Mutating an antibody Fv against a FERM domain-containing protein

The binder covers a strand surface of its target, a FERM domain-containing protein, along with a neighbouring loop. The strands expose aromatic and small aliphatic side chains beside a lysine and a glutamate, while the loop presents arginines, a proline, a serine and an aspartate. All structures here are predicted, and every binding outcome is computed from them rather than measured.

Target sequence: MTRTETLRVQRYLREKFGNEDFNVKERRPSDGTAEVLLDDEFIGVVYRDEDDGEVSFAFHMTILDMDLPSTS

Starting antibody Fv: VH: QVQLQQSGAELVKPGASVKISCKASGYTFILVTFNWVKQRPGKGLEWIGQIIPVFDKANYNGKFKGKATLTADKSSSTAYMQFSSLTSEDSAVYFCARDELDRRVDEHYWGQGTTLTVSS VL: DIQMTQTTSSLSASLGDRVSISCRASQDVGIYLNWYQQKPDGTVKLLIHYASNLQSGVPSRFSGSGFGTDYSLTITNLEQEDIATYFCQQDYSFPYTFGAGTKLEIK

A model of the two together, with the target as the first chain:
């Protein structure tokens, strides 16, 4: 992902979720990956996919069982 | 302890196909990349390509497009590299290397290598 | 493709010495430069990522420096276990490419 693409994905996430604490950081320009942080905590990865000239961005968040809260 | 275990040495004839496996053991995050590297004596190291299993995406060195096919099985944490139409130029040691996409894990491992011999 | 050049193919040094291995990229690769160690038995491990970041479990006598096109791996207080071939590699753009390696021997 380019720097411009990471900033646009960051803006999308901030607007979509109403949360300015989303940050998207380049991980490696070559493989099209970026880290997604919320309040400086890693929550997932964005991958830039291009298929037949159509570009999309896949966000993957892995929620660990140990991080699941107990029922209130 | 995470280890990468590659399948054993292969002795094959020209024109054959071979499939080399690379299995991660131990605690496994699905947010990984697997890279494949060719090493011939005196030729150094050549990057073949990578697969990102969670996105089911492979990226290839153009030199190996149509020659190598990278796949992965997320449920078994196993990456595969298949070669087709083998020639003597494909005789080499092949490594897999695993890198973590998850910054919470600072790990990088290489497999032990798989020796491929293509002999007429 | 980005060519990675290690002009020194082999180095001889004494135990306790300080050595530096050079690597030059044919274009700017920024921090996207890694160093690998391959032992004589063929085993490979990552030493340095992001040009200067020491990988977990790697002794602090290893260090990386450089940015842009010129990079160095430095080993201080050289030990017997450091007998290996050292490769630089860029992961800035596809295809990823390696230097030809620098073989370190200890006398």
């Amino acid at each position: 992902m380019t720097r411009t693409e990471t900033l646009r994905v960051q803006r999308y996430l901030r607007e979509k979720f109403g949360n300015e604490d989303f940050n998207v950081k380049e991980r490696r320009p070559s493989d099209g990956t970026a880290e997604v942080l919320l309040d400086d905590e890693f929550i997932g990865v964005v991958y830039r996919d291009e298929d037949d000239g159509e570009v999309s961005f896949a966000f993957h968040m892995t929620i660990l069982d140990m991080d699941l809260p107990s029922t209130s | 302890q995470v280890q990468l275990q590659q399948s054993g040495a292969e002795l094959v004839k020209p024109g054959a196909s071979v499939k080399i496996s690379c299995k991660a053991s131990g605690y496994t995050f699905i947010l990984v990349t697997f890279n494949w590297v060719k090493q011939r004596p005196g030729k150094g190291l050549e990057w073949i390509g990578q697969i990102i299993p969670v996105f089911d995406k492979a990226n290839y060195n153009g030199k190996f497009k149509g020659k190598a096919t990278l796949t992965a099985d997320k449920s078994s944490s196993t990456a595969y590299m298949q070669f087709s139409s083998l020639t003597s130029e494909d005789s080499a040691v092949y490594f897999c290397a695993r890198d973590e996409l998850d910054r919470r894990v600072d790990e990088h491992y290489w497999g032990q290598g798989t020796t491929l011999t293509v002999s007429s | 493709d980005i060519q990675m050049t290690q002009t020194t193919s082999s180095l001889s040094a004494s135990l306790g010495d300080r050595v530096s291995i050079s690597c030059r990229a044919s274009q700017d690769v920024g921090i996207y430069l890694n160093w690998y160690q391959q032992k004589p038995d063929g085993t490979v491990k990552l030493l340095i990522h992001y040009a200067s970041n020491l990988q977990s479990g790697v002794p602090s006598r290893f260090s990386g420096s450089g940015f842009g096109t010129d990079y160095s791996l430095t080993i201080t207080n050289l030990e017997q276990e450091d007998i290996a071939t050292y490769f630089c590699q860029q992961d800035y753009s596809f295809p990823y490419t390696f230097g030809a390696g620098t073989k370190l021997e200890i006398k």

Binder residues carry H: for the heavy chain or L: for the light chain, and target residues have no prefix. Numbering is sequential along each chain and follows no antibody scheme.

In the starting model, CDR-H1 and CDR-H2 lie over F42, V45, Y47, A58 and H60. The light chain meets the loop from R27 to D31, and CDR-H3 spans both regions.

Trial 1. Introducing H:F55L, L:F94Y and L:Y96H is predicted to lower binding relative to the starting design, so the mutations are dropped. In CDR-H2, H:F55 lies across V45, Y47, A58 and H60, whereas leucine reaches only Y47. In CDR-L3, L:Y94 keeps the contacts with S30 and D31, but L:H96 loses the tyrosine's hydrogen bond to S30 and only grazes that residue. Removing a broad ring from the strand surface is a plausible cause, though the three mutations are not tested separately.

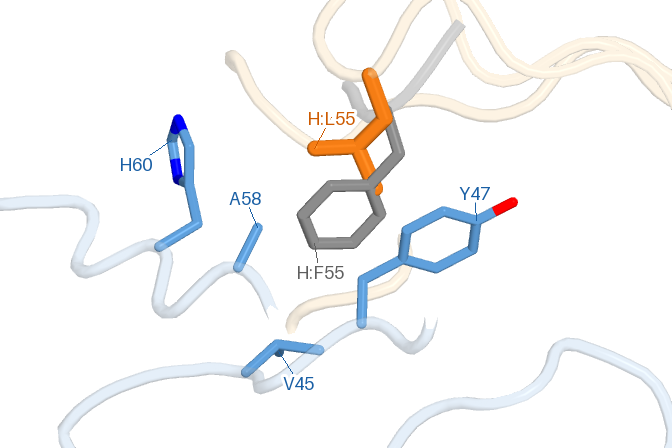
H:F55L beside target V45, Y47, A58 and H60, with the old side chain in gray, the new one in orange and the target residues in blue. In every panel, a dashed line is a polar contact in that particular model; the text follows the consensus of the predictions, so the two can differ.

Trial 2. Following H:F29S and L:Y96F, the complex shows essentially unchanged predicted binding, and the starting design stays. H:F29 in CDR-H1 only brushes target L64, and serine finds no lasting contact. L:F96 still rests against S30 but lacks the hydroxyl that hydrogen-bonds to it. That bond therefore appears to contribute little.

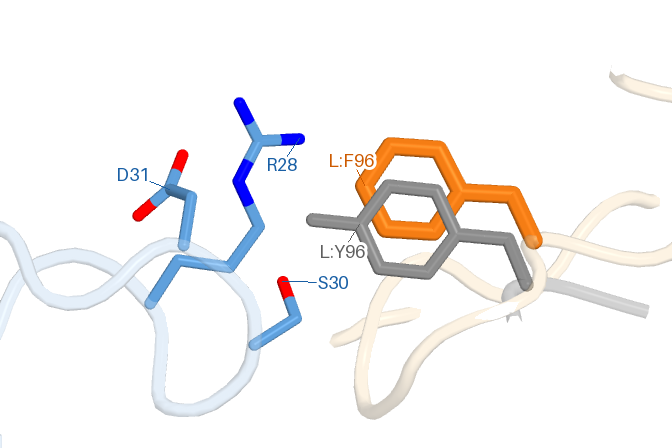
L:Y96F with target R28, S30 and D31.

Trial 3. Carrying H:E100S, the binder is predicted to bind better than the starting design and becomes the best design so far. This CDR-H3 residue hydrogen-bonds to R27 through its backbone, whichever side chain it has. The contacts change nearby: H:R104 gains packing against target L64, and H:R103 stops packing against E35 while keeping its salt bridge. A small, neutral residue may let the loop settle differently, but its own contacts do not explain the gain.

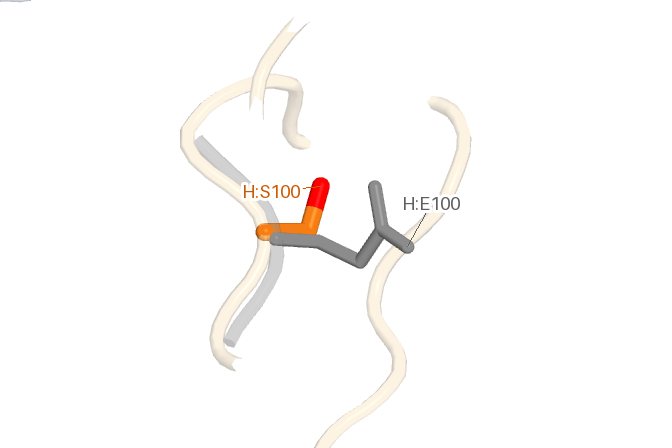
H:E100S, with no target residue near enough to be drawn.

Trial 4. Introducing L:F94L is expected to weaken binding compared with the best design so far, and phenylalanine stays. Its ring lies against both S30 and D31, while leucine keeps only S30. Both side chains are hydrophobic, so the loss suggests that the reach and flat shape of the ring suit this part of the target loop.

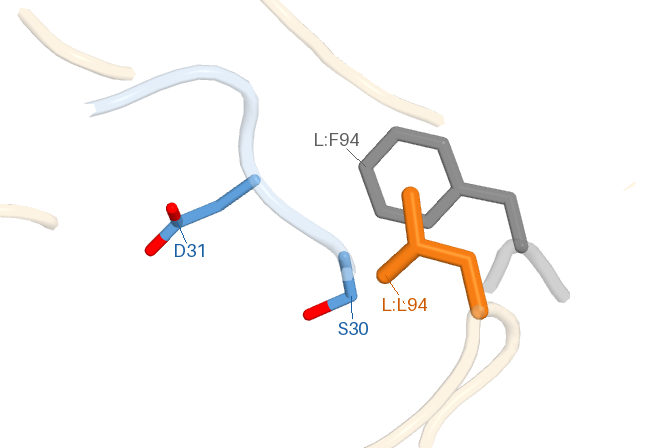
L:F94L beside target S30 and D31.

Trial 5. Following L:Y92R, modelled binding is about the same, and the mutation is not kept. In CDR-L3, L:Y92 packs against P29 and makes a backbone-to-backbone hydrogen bond with S30. Arginine gives up the packing and preserves the bond. Aromatic rings often pair well with proline, but here that pairing seems dispensable.

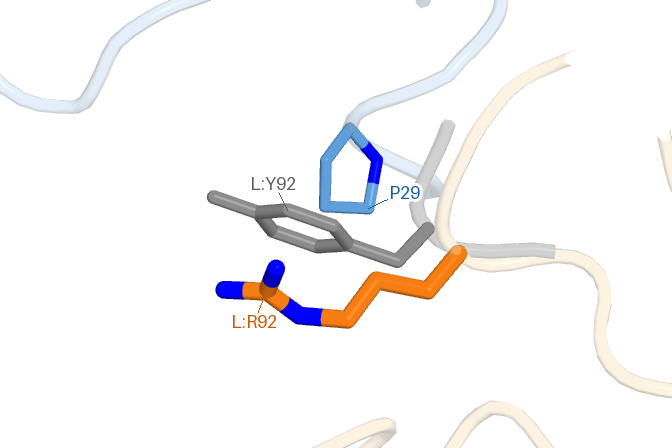
L:Y92R next to target P29.

Trial 6. Carrying L:D91W and L:F94T, the binder has poorer predicted binding than the best design so far, and both are discarded. L:D91 in CDR-L3 packs against R28, forms a salt bridge with it, and bonds to S30 through its own backbone. Tryptophan trades all of this for contact with P29, while L:T94 loses hold of S30 and D31. The heavy chain is affected too: H:D99 loses its salt bridges to R27 and R28, and H:S100 its backbone bond to R27. A bulky ring in place of the acid probably unsettles the arginine-rich loop, although losing L:F94 may also contribute.

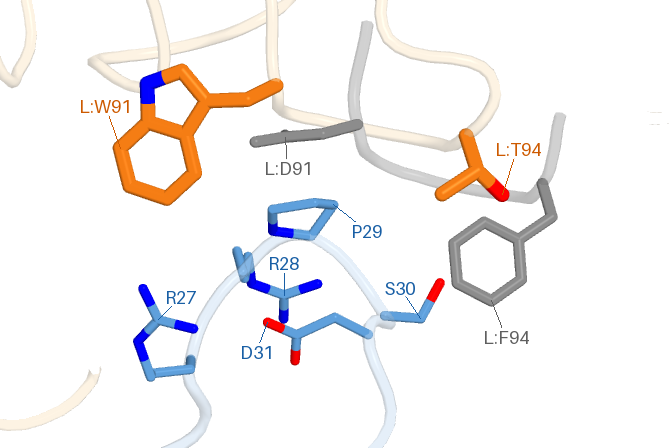
L:D91W and L:F94T along target R27, R28, P29, S30 and D31.

Trial 7. Introducing H:L101N, L:D91E and L:Y92F lowers computed binding, so none is carried forward. H:L101 in CDR-H3 sits against R27 and T33; asparagine stays on R27 and hydrogen-bonds to it, but leaves T33. L:E91 keeps the packing and salt bridge with R28 yet loses the backbone bond to S30. L:F92 still meets P29 and bonds to S30, while L:Y96 no longer packs against S30. Either the longer acid or the loss of leucine's nonpolar surface could be responsible.

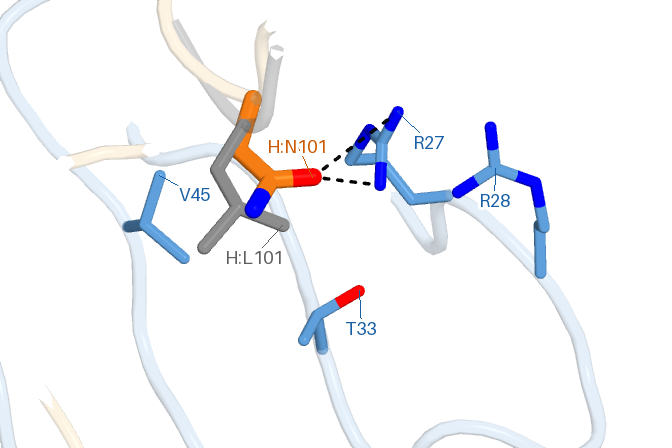
H:L101N among target R27, R28, T33 and V45.

Trial 8. Following H:L31Y, the complex shows impaired predicted binding, and the mutation is set aside. In the best design so far, H:L31 in CDR-H1 touches V45 and H60. Tyrosine extends this to F42, G44 and T62, and hydrogen-bonds to the backbones and side chains of H60 and T62. H:F29 also gains F42, and H:L101 gains V45. However, H:R103 comes off F42, H:R104 loses target L64 and its bond to the T62 backbone, and H:D102 now lies near the like-charged E35. These changes in CDR-H3 seem to outweigh the tyrosine's richer contacts.

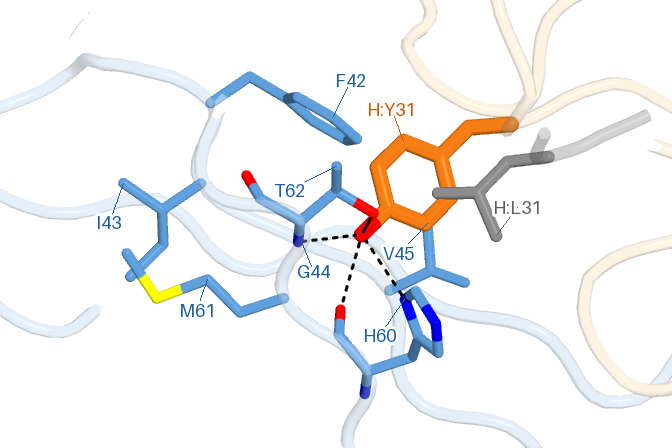
H:L31Y with target F42, G44, V45, H60 and T62.

Trial 9. Carrying H:D102F and H:R104W, the binder is predicted to bind far more weakly than the best design so far, which stands. In CDR-H3, H:F102 keeps the aspartate's contact with F42 and adds E35. H:R104 packs against target F42 and L64, bonds to the T62 backbone and pairs with D67, whereas tryptophan merely skims E35 and F42. Between them, H:R103 loses F42 and exchanges its salt bridge to E35 for a backbone hydrogen bond. H:L101 gains V45 and a backbone bond to R27, but two large rings may be more than this loop can place usefully.

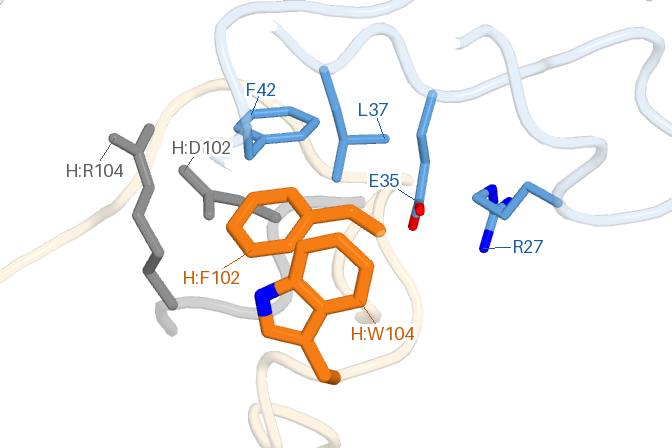
H:R104W and H:D102F near target R27, E35, L37 and F42, with the old binder laid onto the new pose.

Trial 10. Introducing H:D102E and L:Y96L is predicted to leave binding roughly intact, and neither is adopted. H:E102 rests on F42 as the aspartate does, while L:L96 loses the hydrogen bond and most of the contact with S30. H:R103 gives up its E35 salt bridge and bonds to the E26 backbone. Both it and H:R104 leave F42, as H:L31 gains F42 and H:L101 gains V45. These shifts may offset one another, and the L:Y96 hydroxyl again looks optional.

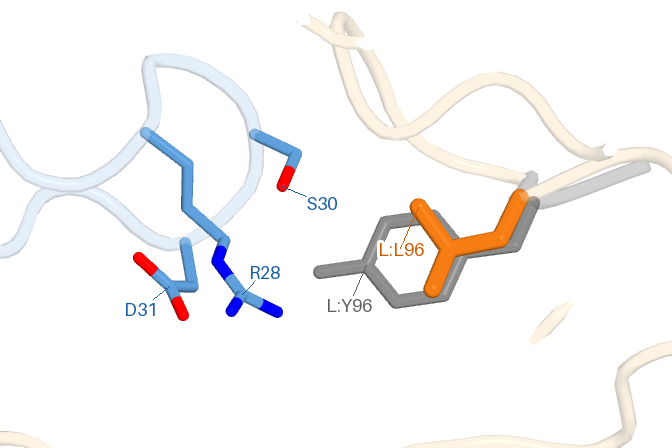
L:Y96L beside target R28, S30 and D31.

Trial 11. Following H:L31H, H:R104L and L:F94V, the complex shows weaker modelled binding, and the set is dropped. H:H31 packs against F42, V45 and M61 and hydrogen-bonds to H60, where leucine offers only packing on V45 and H60. H:L104 holds none of the arginine's contacts, and L:V94 leaves D31 and scarcely reaches S30. Among other shifts, L:Y92 loses its backbone bond with S30, H:R103 leaves F42, and H:D102 nears E35. A looser grip on the target loop would agree with trial 4, but the heavy-chain mutations may share the cost.

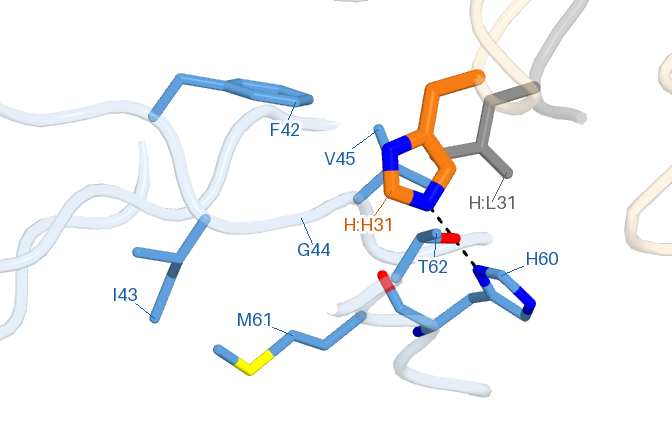
H:L31H with target F42, V45, H60 and M61.

Trial 12. Carrying H:L31Y and H:R103S, the binder improves in predicted binding and becomes the best design so far. H:Y31 makes the same broad packing and hydrogen bonds as in trial 8. H:R103 packs against F42 and pairs with E35, but also places its positive charge near K25. Serine instead hydrogen-bonds to both K25 and E35, with a further backbone bond to E35. The gain comes even though H:R104 loses target T62, L64 and D67, and H:D102 approaches E35. Only H:R103S separates this design from trial 8, so it accounts for the reversal, probably because a small hydroxyl can engage both charges without repulsion. Whether serine needs the tyrosine is untested.

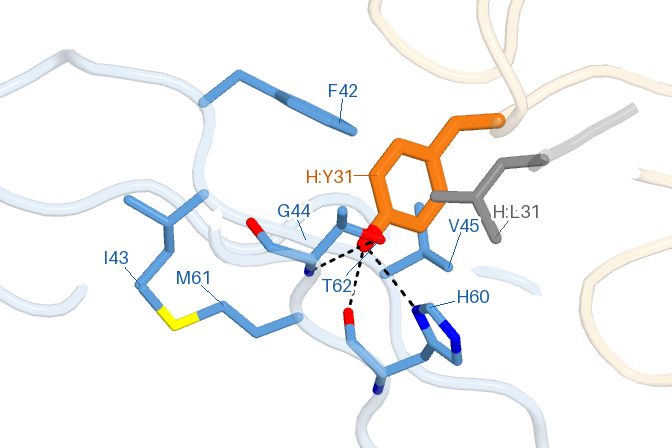
H:L31Y against target F42, G44, V45, H60 and T62.

Trial 13. Introducing H:L101V, H:D102Y and L:F94L leaves computed binding about level, so the trial 12 design stays. H:V101 keeps T33 and V45 but loses the packing and backbone bond with R27. H:Y102 removes the negative charge near E35 and packs against E35 as well as F42. L:L94 again loses D31. Elsewhere, H:R104 pairs with D40, L:Y96 bonds to R28, and H:Y31 stops packing against G44 and T62. Since L:F94L alone is unfavorable in trial 4, something here may compensate, perhaps the relief of charge repulsion.

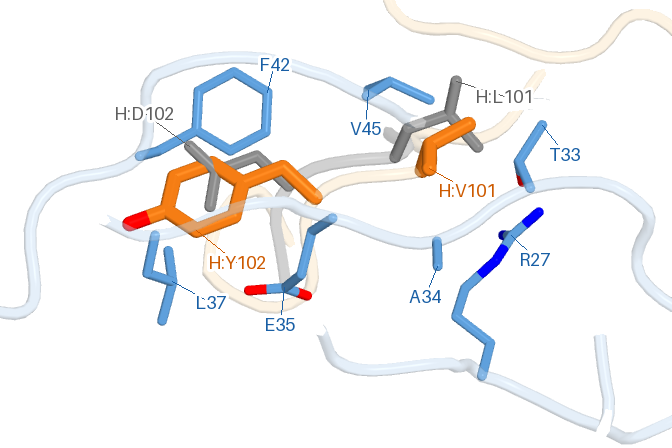
H:L101V and H:D102Y with target R27, T33, E35, F42 and V45.

Trial 14. Following H:F29L, H:R104S and L:Y92D, the complex shows improved predicted binding, and all three enter the best design so far. H:F29 contacts F42 and H:R104 contacts E41 and F42, but neither replacement touches the target steadily. L:D92 leaves P29 while keeping the backbone bond with S30, and L:Y50 loses its bond to the R27 backbone. These losses do not explain the improvement. A more negative binder might better suit the region around R27 and R28, but no single mutation can be credited.

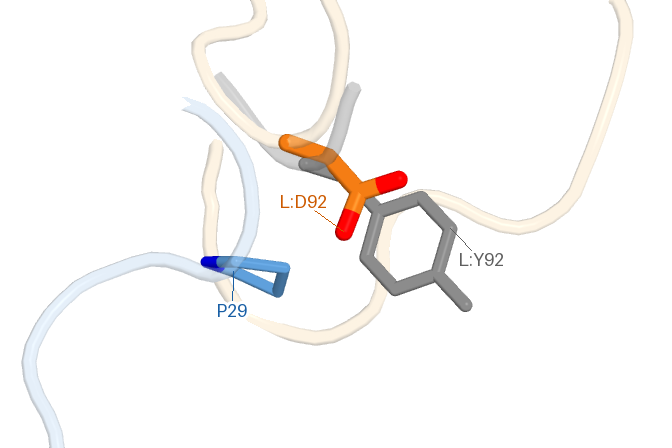
L:Y92D next to target P29.

Trial 15. Carrying H:D102N and L:Y50H, the binder is about equal in predicted binding to the best design so far, and neither mutation is kept. H:N102 stays on F42 and removes the like charge near E35. In CDR-L2, L:Y50 has only a glancing contact with R27, and histidine has no stable one. Unless the two effects cancel, the repulsion between H:D102 and E35 seems to cost little.

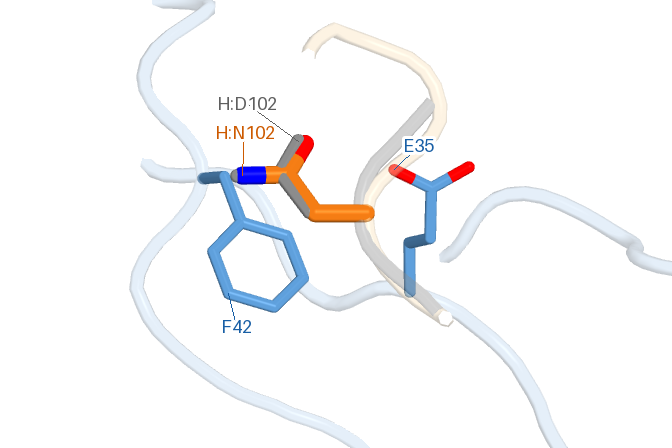
H:D102N beside target E35 and F42.

The best design overall comes from trial 14 and carries H:F29L, H:L31Y, H:E100S, H:R103S, H:R104S and L:Y92D. It is predicted to bind far better than the start, with moderate confidence in the modelled interface.

Final design: VH: QVQLQQSGAELVKPGASVKISCKASGYTLIYVTFNWVKQRPGKGLEWIGQIIPVFDKANYNGKFKGKATLTADKSSSTAYMQFSSLTSEDSAVYFCARDSLDSSVDEHYWGQGTTLTVSS VL: DIQMTQTTSSLSASLGDRVSISCRASQDVGIYLNWYQQKPDGTVKLLIHYASNLQSGVPSRFSGSGFGTDYSLTITNLEQEDIATYFCQQDDSFPYTFGAGTKLEIK

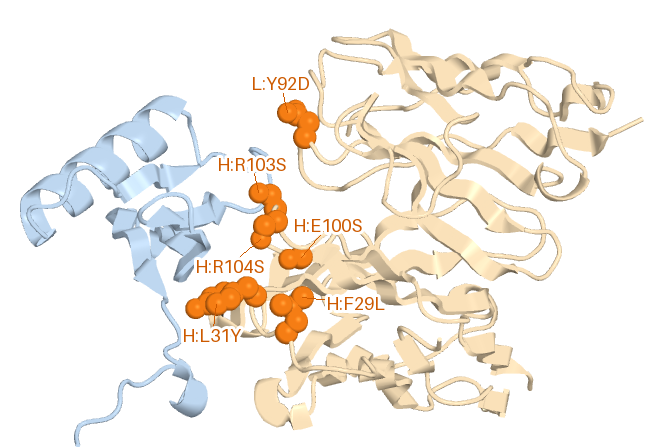
The whole final complex, with the target in pale blue, the binder in pale orange and side chains that differ from the start as orange spheres.

At the target loop, the predictions favor keeping the aspartates H:D99 and L:D91 against R28, and the ring of L:F94 over S30 and D31. H:100 and L:92 bond to this loop through their backbones. Serine is preferred to glutamate at H:100, while L:92 accepts quite different side chains.

On the strands, the favored design places aromatic H:F55 across V45, Y47, A58 and H60, and aliphatic H:L101 on T33 and V45. It combines H:Y31, bonded to H60 and T62, with the small, neutral H:S103 beside K25 and E35. Small, polar serine also serves at H:104.

The predictions argue against adding H:Y31 while H:R103 remains, putting large aromatics at H:102 and H:104 together, and shrinking L:F94. They also caution against replacing L:D91 or H:F55, though that evidence comes only from combined mutations.